Target, the LuxR C-terminal-related transcriptional regulator from Serratia (possibly one domain of it): MDRDHIKITERERDVLICLSFGMDLSNVASFLDIHRKTASYYKNSIMKRLGFRKTALLLEWLRTESARELIYYN

Starting binder, a nanobody (VHH), numbered sequentially along its chain: QVQLVESGGGLVQPGRSLRLSCAASGYTLSNSVVAWYRQAPGKQRELVASINSKGMTLYADSVKGRFTISRDNGKNTVYLQMNSLKPEDTAVYYCNVRLEGYWGQGTQVTVSS

Modelled complex:
């Protein structure tokens, strides 16, 4: 999957940043002052675009330099 | 009309401190998540610190222990206290209100011998 082509929204970026710091969805939602369903929606939306079928794969990818480039260069 | 105005930037020597302010008008910050981002020349912006409406904070690893974000709801202002500044902290610093998409114009911080 060529992830360098994928654009993310500011809301998706904020959710990904929180997840990269090890927060679960409840903590992400609490921190961002959004409903947990909204946090889940953004996570699932970006997982679909990045081609991850499991949250565990997303979390592992978030530890990579490719993820840092997408989050901070996009 | 909503305005976010950053101030407090400048040129300082390594090891010194600066305090940045983000003052809002036309919008009440007390119910919002406010973040400080920075952007160095030729790089994408990055999150530095964030504070939510309950006072929970989040810091980039590169600034933990040196920077402190805080909020003064009586002055409708969010601060970034930057201690032990390093040349790699050189950037334009922006404040941002989450979900609303409000951005300030930025304040330059330059750390140089």

The target site is mostly helical. It mixes hydrophobic and aromatic residues, including Phe21, Phe31, Leu32, Tyr42 and Tyr72, with charged ones such as Arg11, Asp14 and the loop residue Asp33. All structures and outcomes here come from computation, and none has been measured. Each mutant is made from, and compared with, the running best. At first this is the starting nanobody, which cannot be placed reliably on the target.

## Mutant 1: V33T

The V33T mutant is predicted to associate with the target about as readily as the running best. Threonine keeps the branched shape of valine at this CDR1 position and adds a hydroxyl. Neither design has a dependable binding orientation, so no partner for that group can be identified. The mutation is not kept.

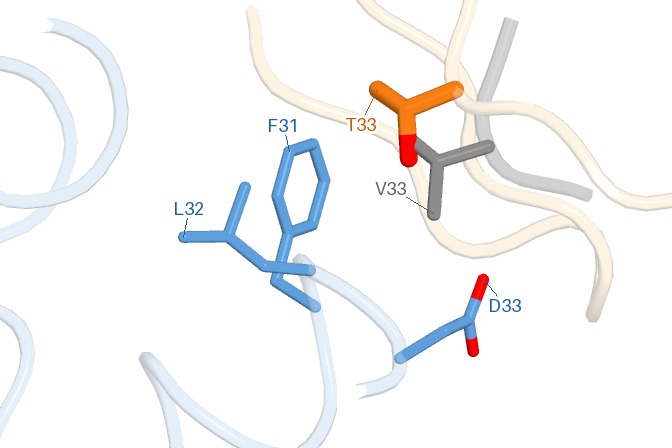
V33T near target Phe31, Leu32 and Asp33, with the old side chain gray, the new one orange and target residues blue. Dashes in these pictures mark polar contacts in a single prediction; some don't hold up in repeat predictions, and the text doesn't count them.

## Mutant 2: R98P/G101D

Put simply, R98P/G101D is expected to make the binder stick less tightly. Proline and aspartate both restrict the CDR3 backbone, and together they make the loop more negative. The complex remains too uncertain to blame either, and both are dropped.

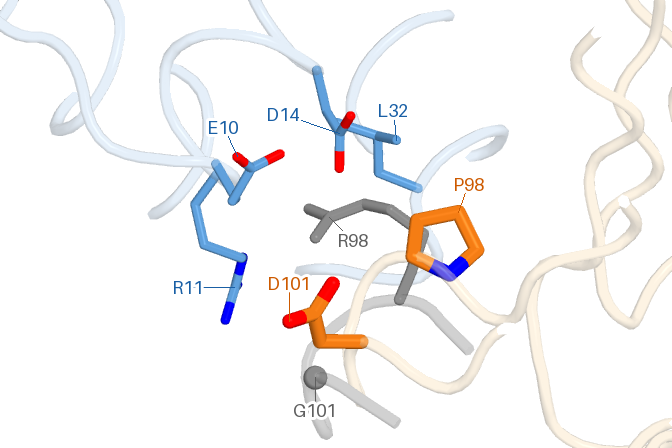
R98P/G101D with target Glu10, Arg11, Asp14 and Leu32.

## Mutant 3: S53G

Predicted binding after S53G is on par with that of the running best. Glycine removes a hydroxyl from CDR2 and allows more backbone freedom, but the binder still finds no definite placement. Ser53 stays.

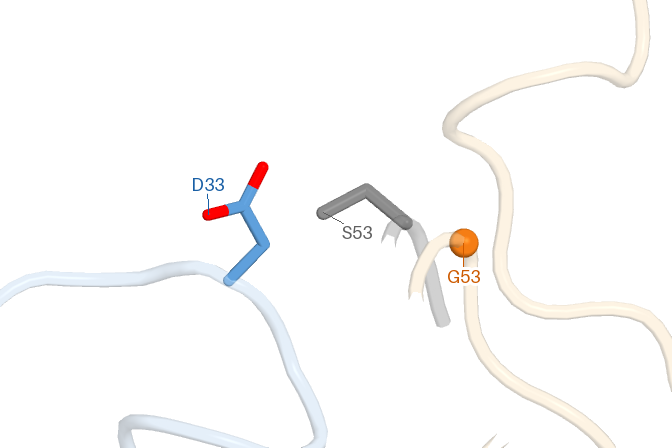
S53G beside target Asp33.

## Mutant 4: S32G/L58A

S32G/L58A gives a worse binder by prediction. Glycine removes a small polar side chain from CDR1, while alanine strips hydrophobic surface from CDR2. No trustworthy contacts show which loss matters, and neither mutation is kept.

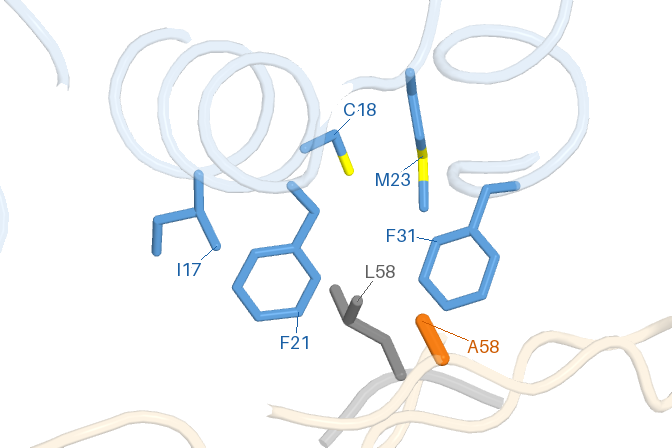
L58A with target Ile17, Cys18, Phe21, Met23 and Phe31.

## Mutant 5: S53P/R98P

The S53P/R98P mutant is computed to associate less readily than the running best. Each proline, one in CDR2 and one in CDR3, stiffens its loop and removes a backbone hydrogen-bond donor. That could be costly, though the unresolved interface cannot confirm it. The pair is discarded.

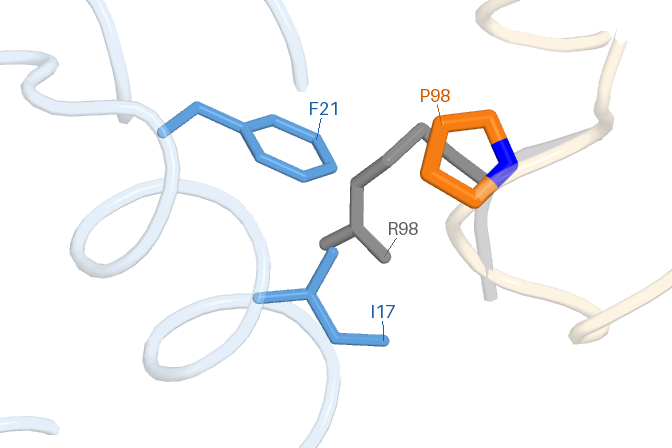
R98P near target Ile17 and Phe21, with the old binder laid onto the new pose.

## Mutant 6: S53M/M56Y

In the model, S53M/M56Y makes the binder hold the target less tightly. CDR2 gains a long nonpolar side chain and an aromatic ring, yet the added bulk produces no credible docking arrangement. The binder keeps Ser53 and Met56.

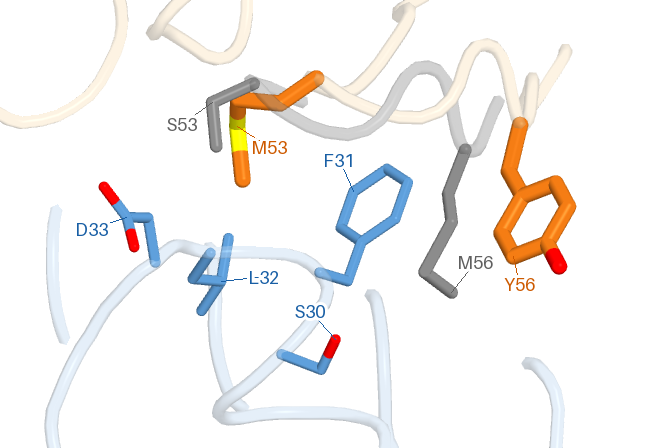
S53M/M56Y with target Ser30, Phe31, Leu32 and Asp33.

## Mutant 7: L58F/L99V

Binding after L58F/L99V is predicted to be worse than that of the running best. One leucine becomes aromatic in CDR2 and another is shortened in CDR3. Both positions stay hydrophobic, so shape may matter, but there are no reliable contacts to check. Neither mutation is carried forward.

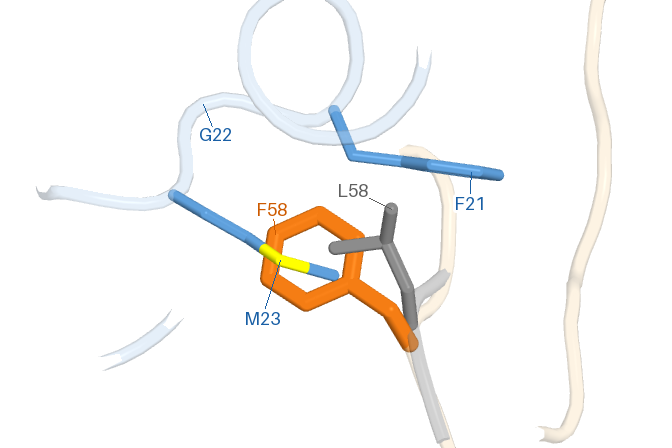
L58F near target Phe21, Gly22 and Met23, with the old binder superimposed on the new pose.

## Mutant 8: S53I/R98G

S53I/R98G yields a binder that is expected to be weaker. A branched hydrophobe enters CDR2, and CDR3 trades a long positive side chain for flexibility. With the orientation still unsettled, the decline has no structural explanation, and the pair is dropped.

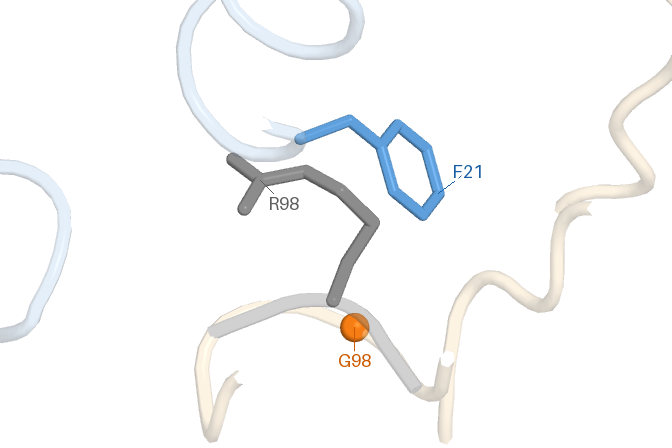
R98G near target Phe21, with the old binder laid onto the new pose.

## Mutant 9: N52Y/L58F

The N52Y/L58F mutant is modelled as associating less readily than the running best. It puts two aromatic rings into CDR2, one replacing a compact polar amide, without establishing a clear interface. The starting sequence remains the running best.

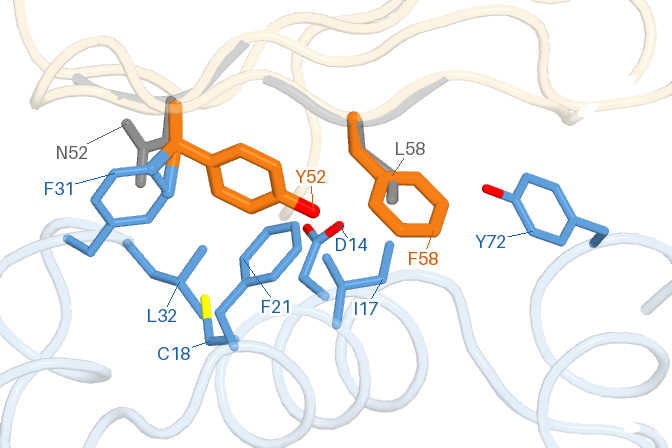
N52Y/L58F with target residues including Phe21, Phe31, Leu32 and Tyr72, the old binder overlaid on the new pose.

## Mutant 10: T57V/L58I

T57V/L58I is predicted to make the binder stick more tightly. Where contacts could not be assigned before, CDR2 now has a defined position. Binder Ile58 rests against target Phe21, Met23 and Phe31, while binder Val57 only grazes Phe31.

Isoleucine's branched hydrocarbon plausibly fits this nonpolar patch well. Alanine and phenylalanine at position 58 appeared only in poorer double mutants, which is consistent with a preference for shape but does not prove one. Valine may also help by influencing the local backbone, so the credit belongs to the pair. This mutant becomes the running best.

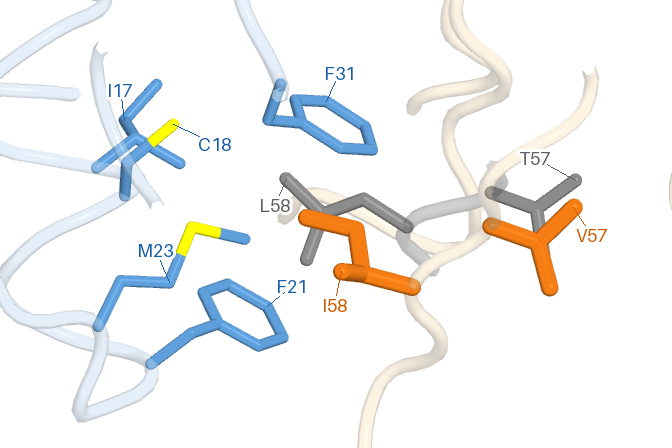
T57V/L58I with target Ile17, Cys18, Phe21, Met23 and Phe31.

## Mutant 11: R98S

Computed binding after R98S is far better than that of the running best. Binder Arg98, in CDR3, lay against target Asp14 and formed a salt bridge with it, whereas Ser98 scarcely reaches that residue.

The lost contact does not explain the gain. One possibility is that accommodating a long, charged side chain costs more than the salt bridge repays. Simply removing arginine may not suffice, since proline and glycine here accompanied declines, albeit with other mutations and before the interface was defined. R98S is carried forward.

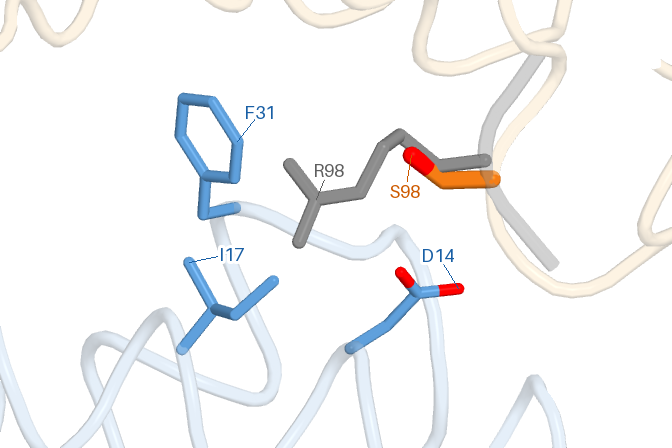
R98S with target Asp14, Ile17 and Phe31.

## Mutant 12: I51Y/S98Y

I51Y/S98Y gives a far worse predicted binder. In CDR2, Tyr51 merely brushes target Phe31, as isoleucine did. In CDR3, Tyr98 presses against target Asp14 and Leu32, more contact than serine made, but neighboring binder Leu99 loses its packing against Asp14.

The rigid ring at 98 may displace its neighbor, or Tyr51 may disturb the binder itself. The two effects cannot be separated, and both mutations are dropped.

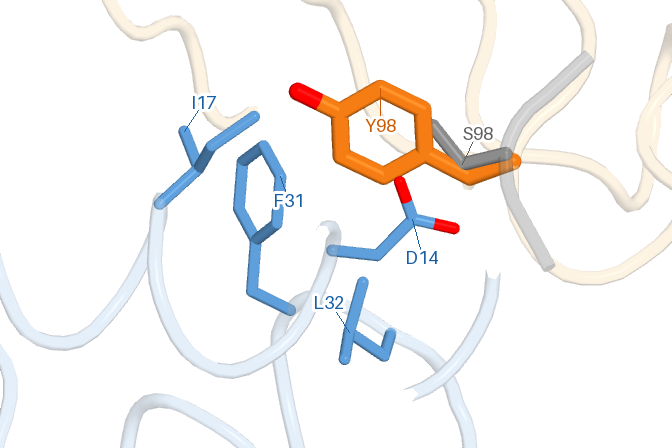
S98Y with target Asp14, Ile17, Phe31 and Leu32.

## Mutant 13: N52W

The N52W mutant is predicted to associate far less readily than the running best. Binder Asn52 sits against target Phe31 and hydrogen-bonds to its backbone. With tryptophan in this CDR2 position, the binder no longer has a reliable placement.

A large indole probably cannot reproduce the amide's close approach to the target main chain. The earlier decline with tyrosine here agrees, although that mutant also carried L58F. Asn52 stays.

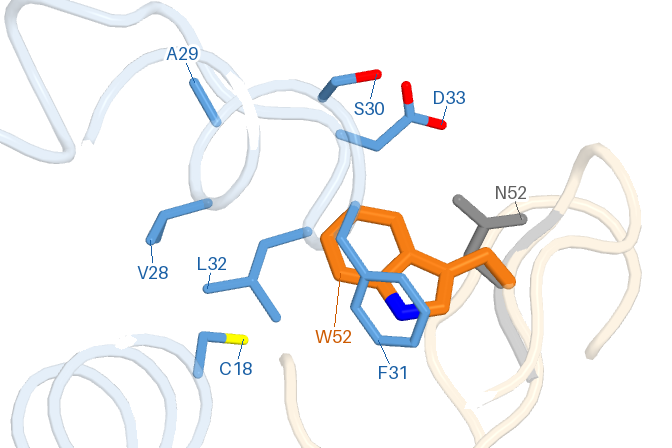
N52W near target Ser30, Phe31, Leu32 and Asp33, with the mutant laid onto the earlier design's pose.

## Mutant 14: V33T/L99F

In plain terms, V33T/L99F is expected to tighten the binder's hold. Binder Val33 lay against target Phe31 and Leu32. Thr33 keeps that packing and adds hydrogen bonds to the Phe31 backbone and to target Asp33, which it engages through both side chain and main chain.

In CDR3, Leu99 contacted target Arg11, Asp14 and Leu32, with a backbone hydrogen bond to Asp14. Phe99 retains these, adds a backbone hydrogen bond to Arg11, and reaches target Val15, Ile34, Thr38 and Tyr42. The ring appears to fill a recess that leucine only partly occupied.

Elsewhere, the backbone of binder Ser53 gains a hydrogen bond to target Asp33, and framework residues Gln44 and Glu46 meet target Tyr72. Gln44 gives up target Glu65 and Arg68, and binder Ile58 leaves target Met23.

V33T alone was neutral in the starting sequence, but that design had no settled interface, so the gain cannot be assigned to L99F alone. Both mutations join the running best.

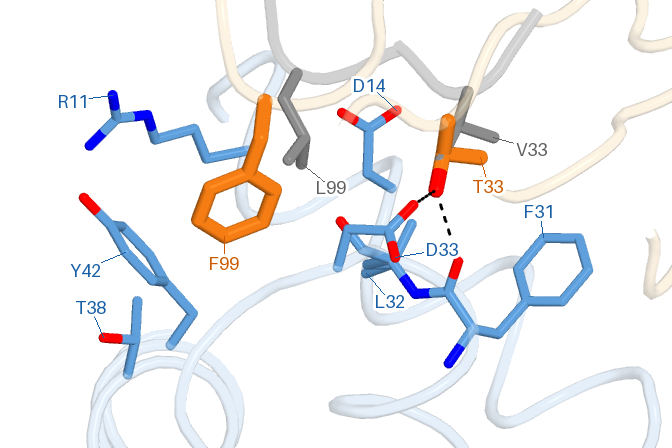
V33T/L99F with target Arg11, Asp14, Phe31, Leu32, Asp33, Thr38 and Tyr42.

## Mutant 15: S98M

Predicted binding after S98M roughly matches that of the running best. Binder Met98 nestles against target Asp14 and Leu32, which serine only skimmed, while binder Phe99 loses its packing against Asp14, Val15 and Leu32. The neighbors seem to trade contacts for no net benefit. Length alone is evidently acceptable at 98 when the side chain is flexible and uncharged. Ser98 is retained.

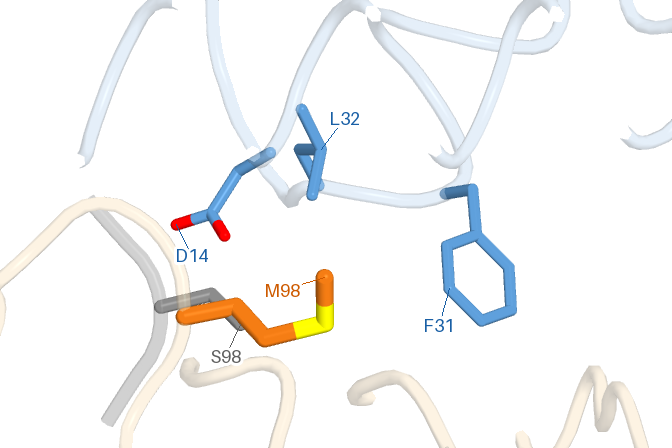
S98M with target Asp14, Phe31 and Leu32.

## Mutant 16: I51F/S98M

I51F/S98M brings essentially no change in predicted binding. Binder Phe51, like isoleucine, hardly meets target Phe31, and Met98 again leans on target Asp14 and Leu32. Binder Phe99 loses packing against Asp14 and Val15, and binder Ser53 loses its backbone hydrogen bond to target Asp33.

Since S98M alone was neutral, Phe51 appears tolerated but unhelpful, so an aromatic ring at 51 is not harmful in itself. Neither mutation is kept.

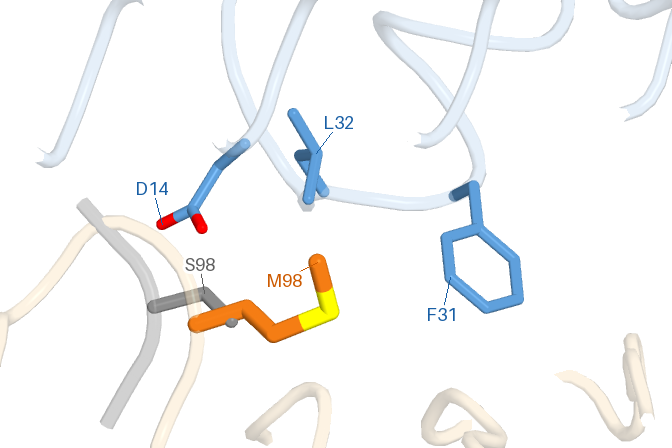
S98M in the double mutant, with target Asp14, Phe31 and Leu32.

## The resulting design

The best design overall is mutant 14, which carries V33T/T57V/L58I/R98S/L99F. It has a confidently modelled interface and is predicted to bind far better than the start.

Its sequence: QVQLVESGGGLVQPGRSLRLSCAASGYTLSNSTVAWYRQAPGKQRELVASINSKGMVIYADSVKGRFTISRDNGKNTVYLQMNSLKPEDTAVYYCNVSFEGYWGQGTQVTVSS

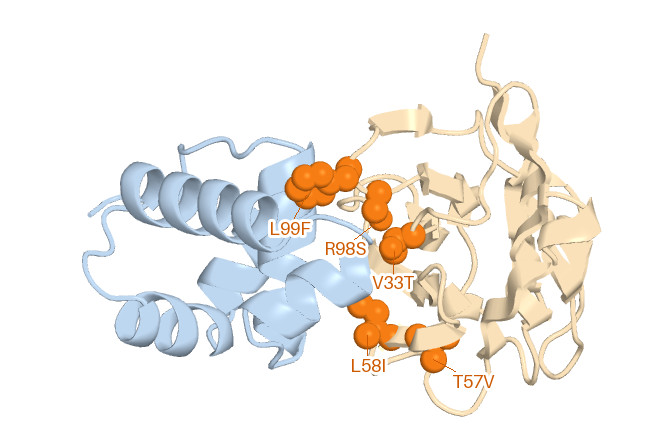
The whole complex, with the target pale blue, the binder pale orange and side chains that differ from the start as orange spheres.

## What this target asks of a binder

The predictions favor a binder that surrounds target Phe31, here with Thr33, Ser50, Asn52, Met56 and Ile58. A branched aliphatic side chain at 58, introduced together with Val57, spans target Phe21 and Phe31. Compact polar residues suit the adjacent backbone and loop: binder Thr33 and Asn52 hydrogen-bond to the target main chain around Phe31, while Thr33 and Ser53 engage target Asp33.

In CDR3, the models favor an aromatic ring at 99, reaching from target Arg11 and Asp14 to Ile34 and Tyr42, beside an uncharged serine or methionine at 98.

The framework contributes too, although these positions were never varied. Binder Gln44, Glu46 and Leu47 gather around target Tyr72, Glu46 forms a salt bridge with target Arg68, and binder Trp103 hydrogen-bonds to target Glu10.

The predictions argue most clearly against tryptophan at 52 and arginine at 98, despite the latter's salt bridge. Tyrosines at 51 and 98 together also fare badly, and loop prolines are suspect, though seen only in double mutants. Added bulk offers no predicted benefit when it merely takes over a neighbor's contacts.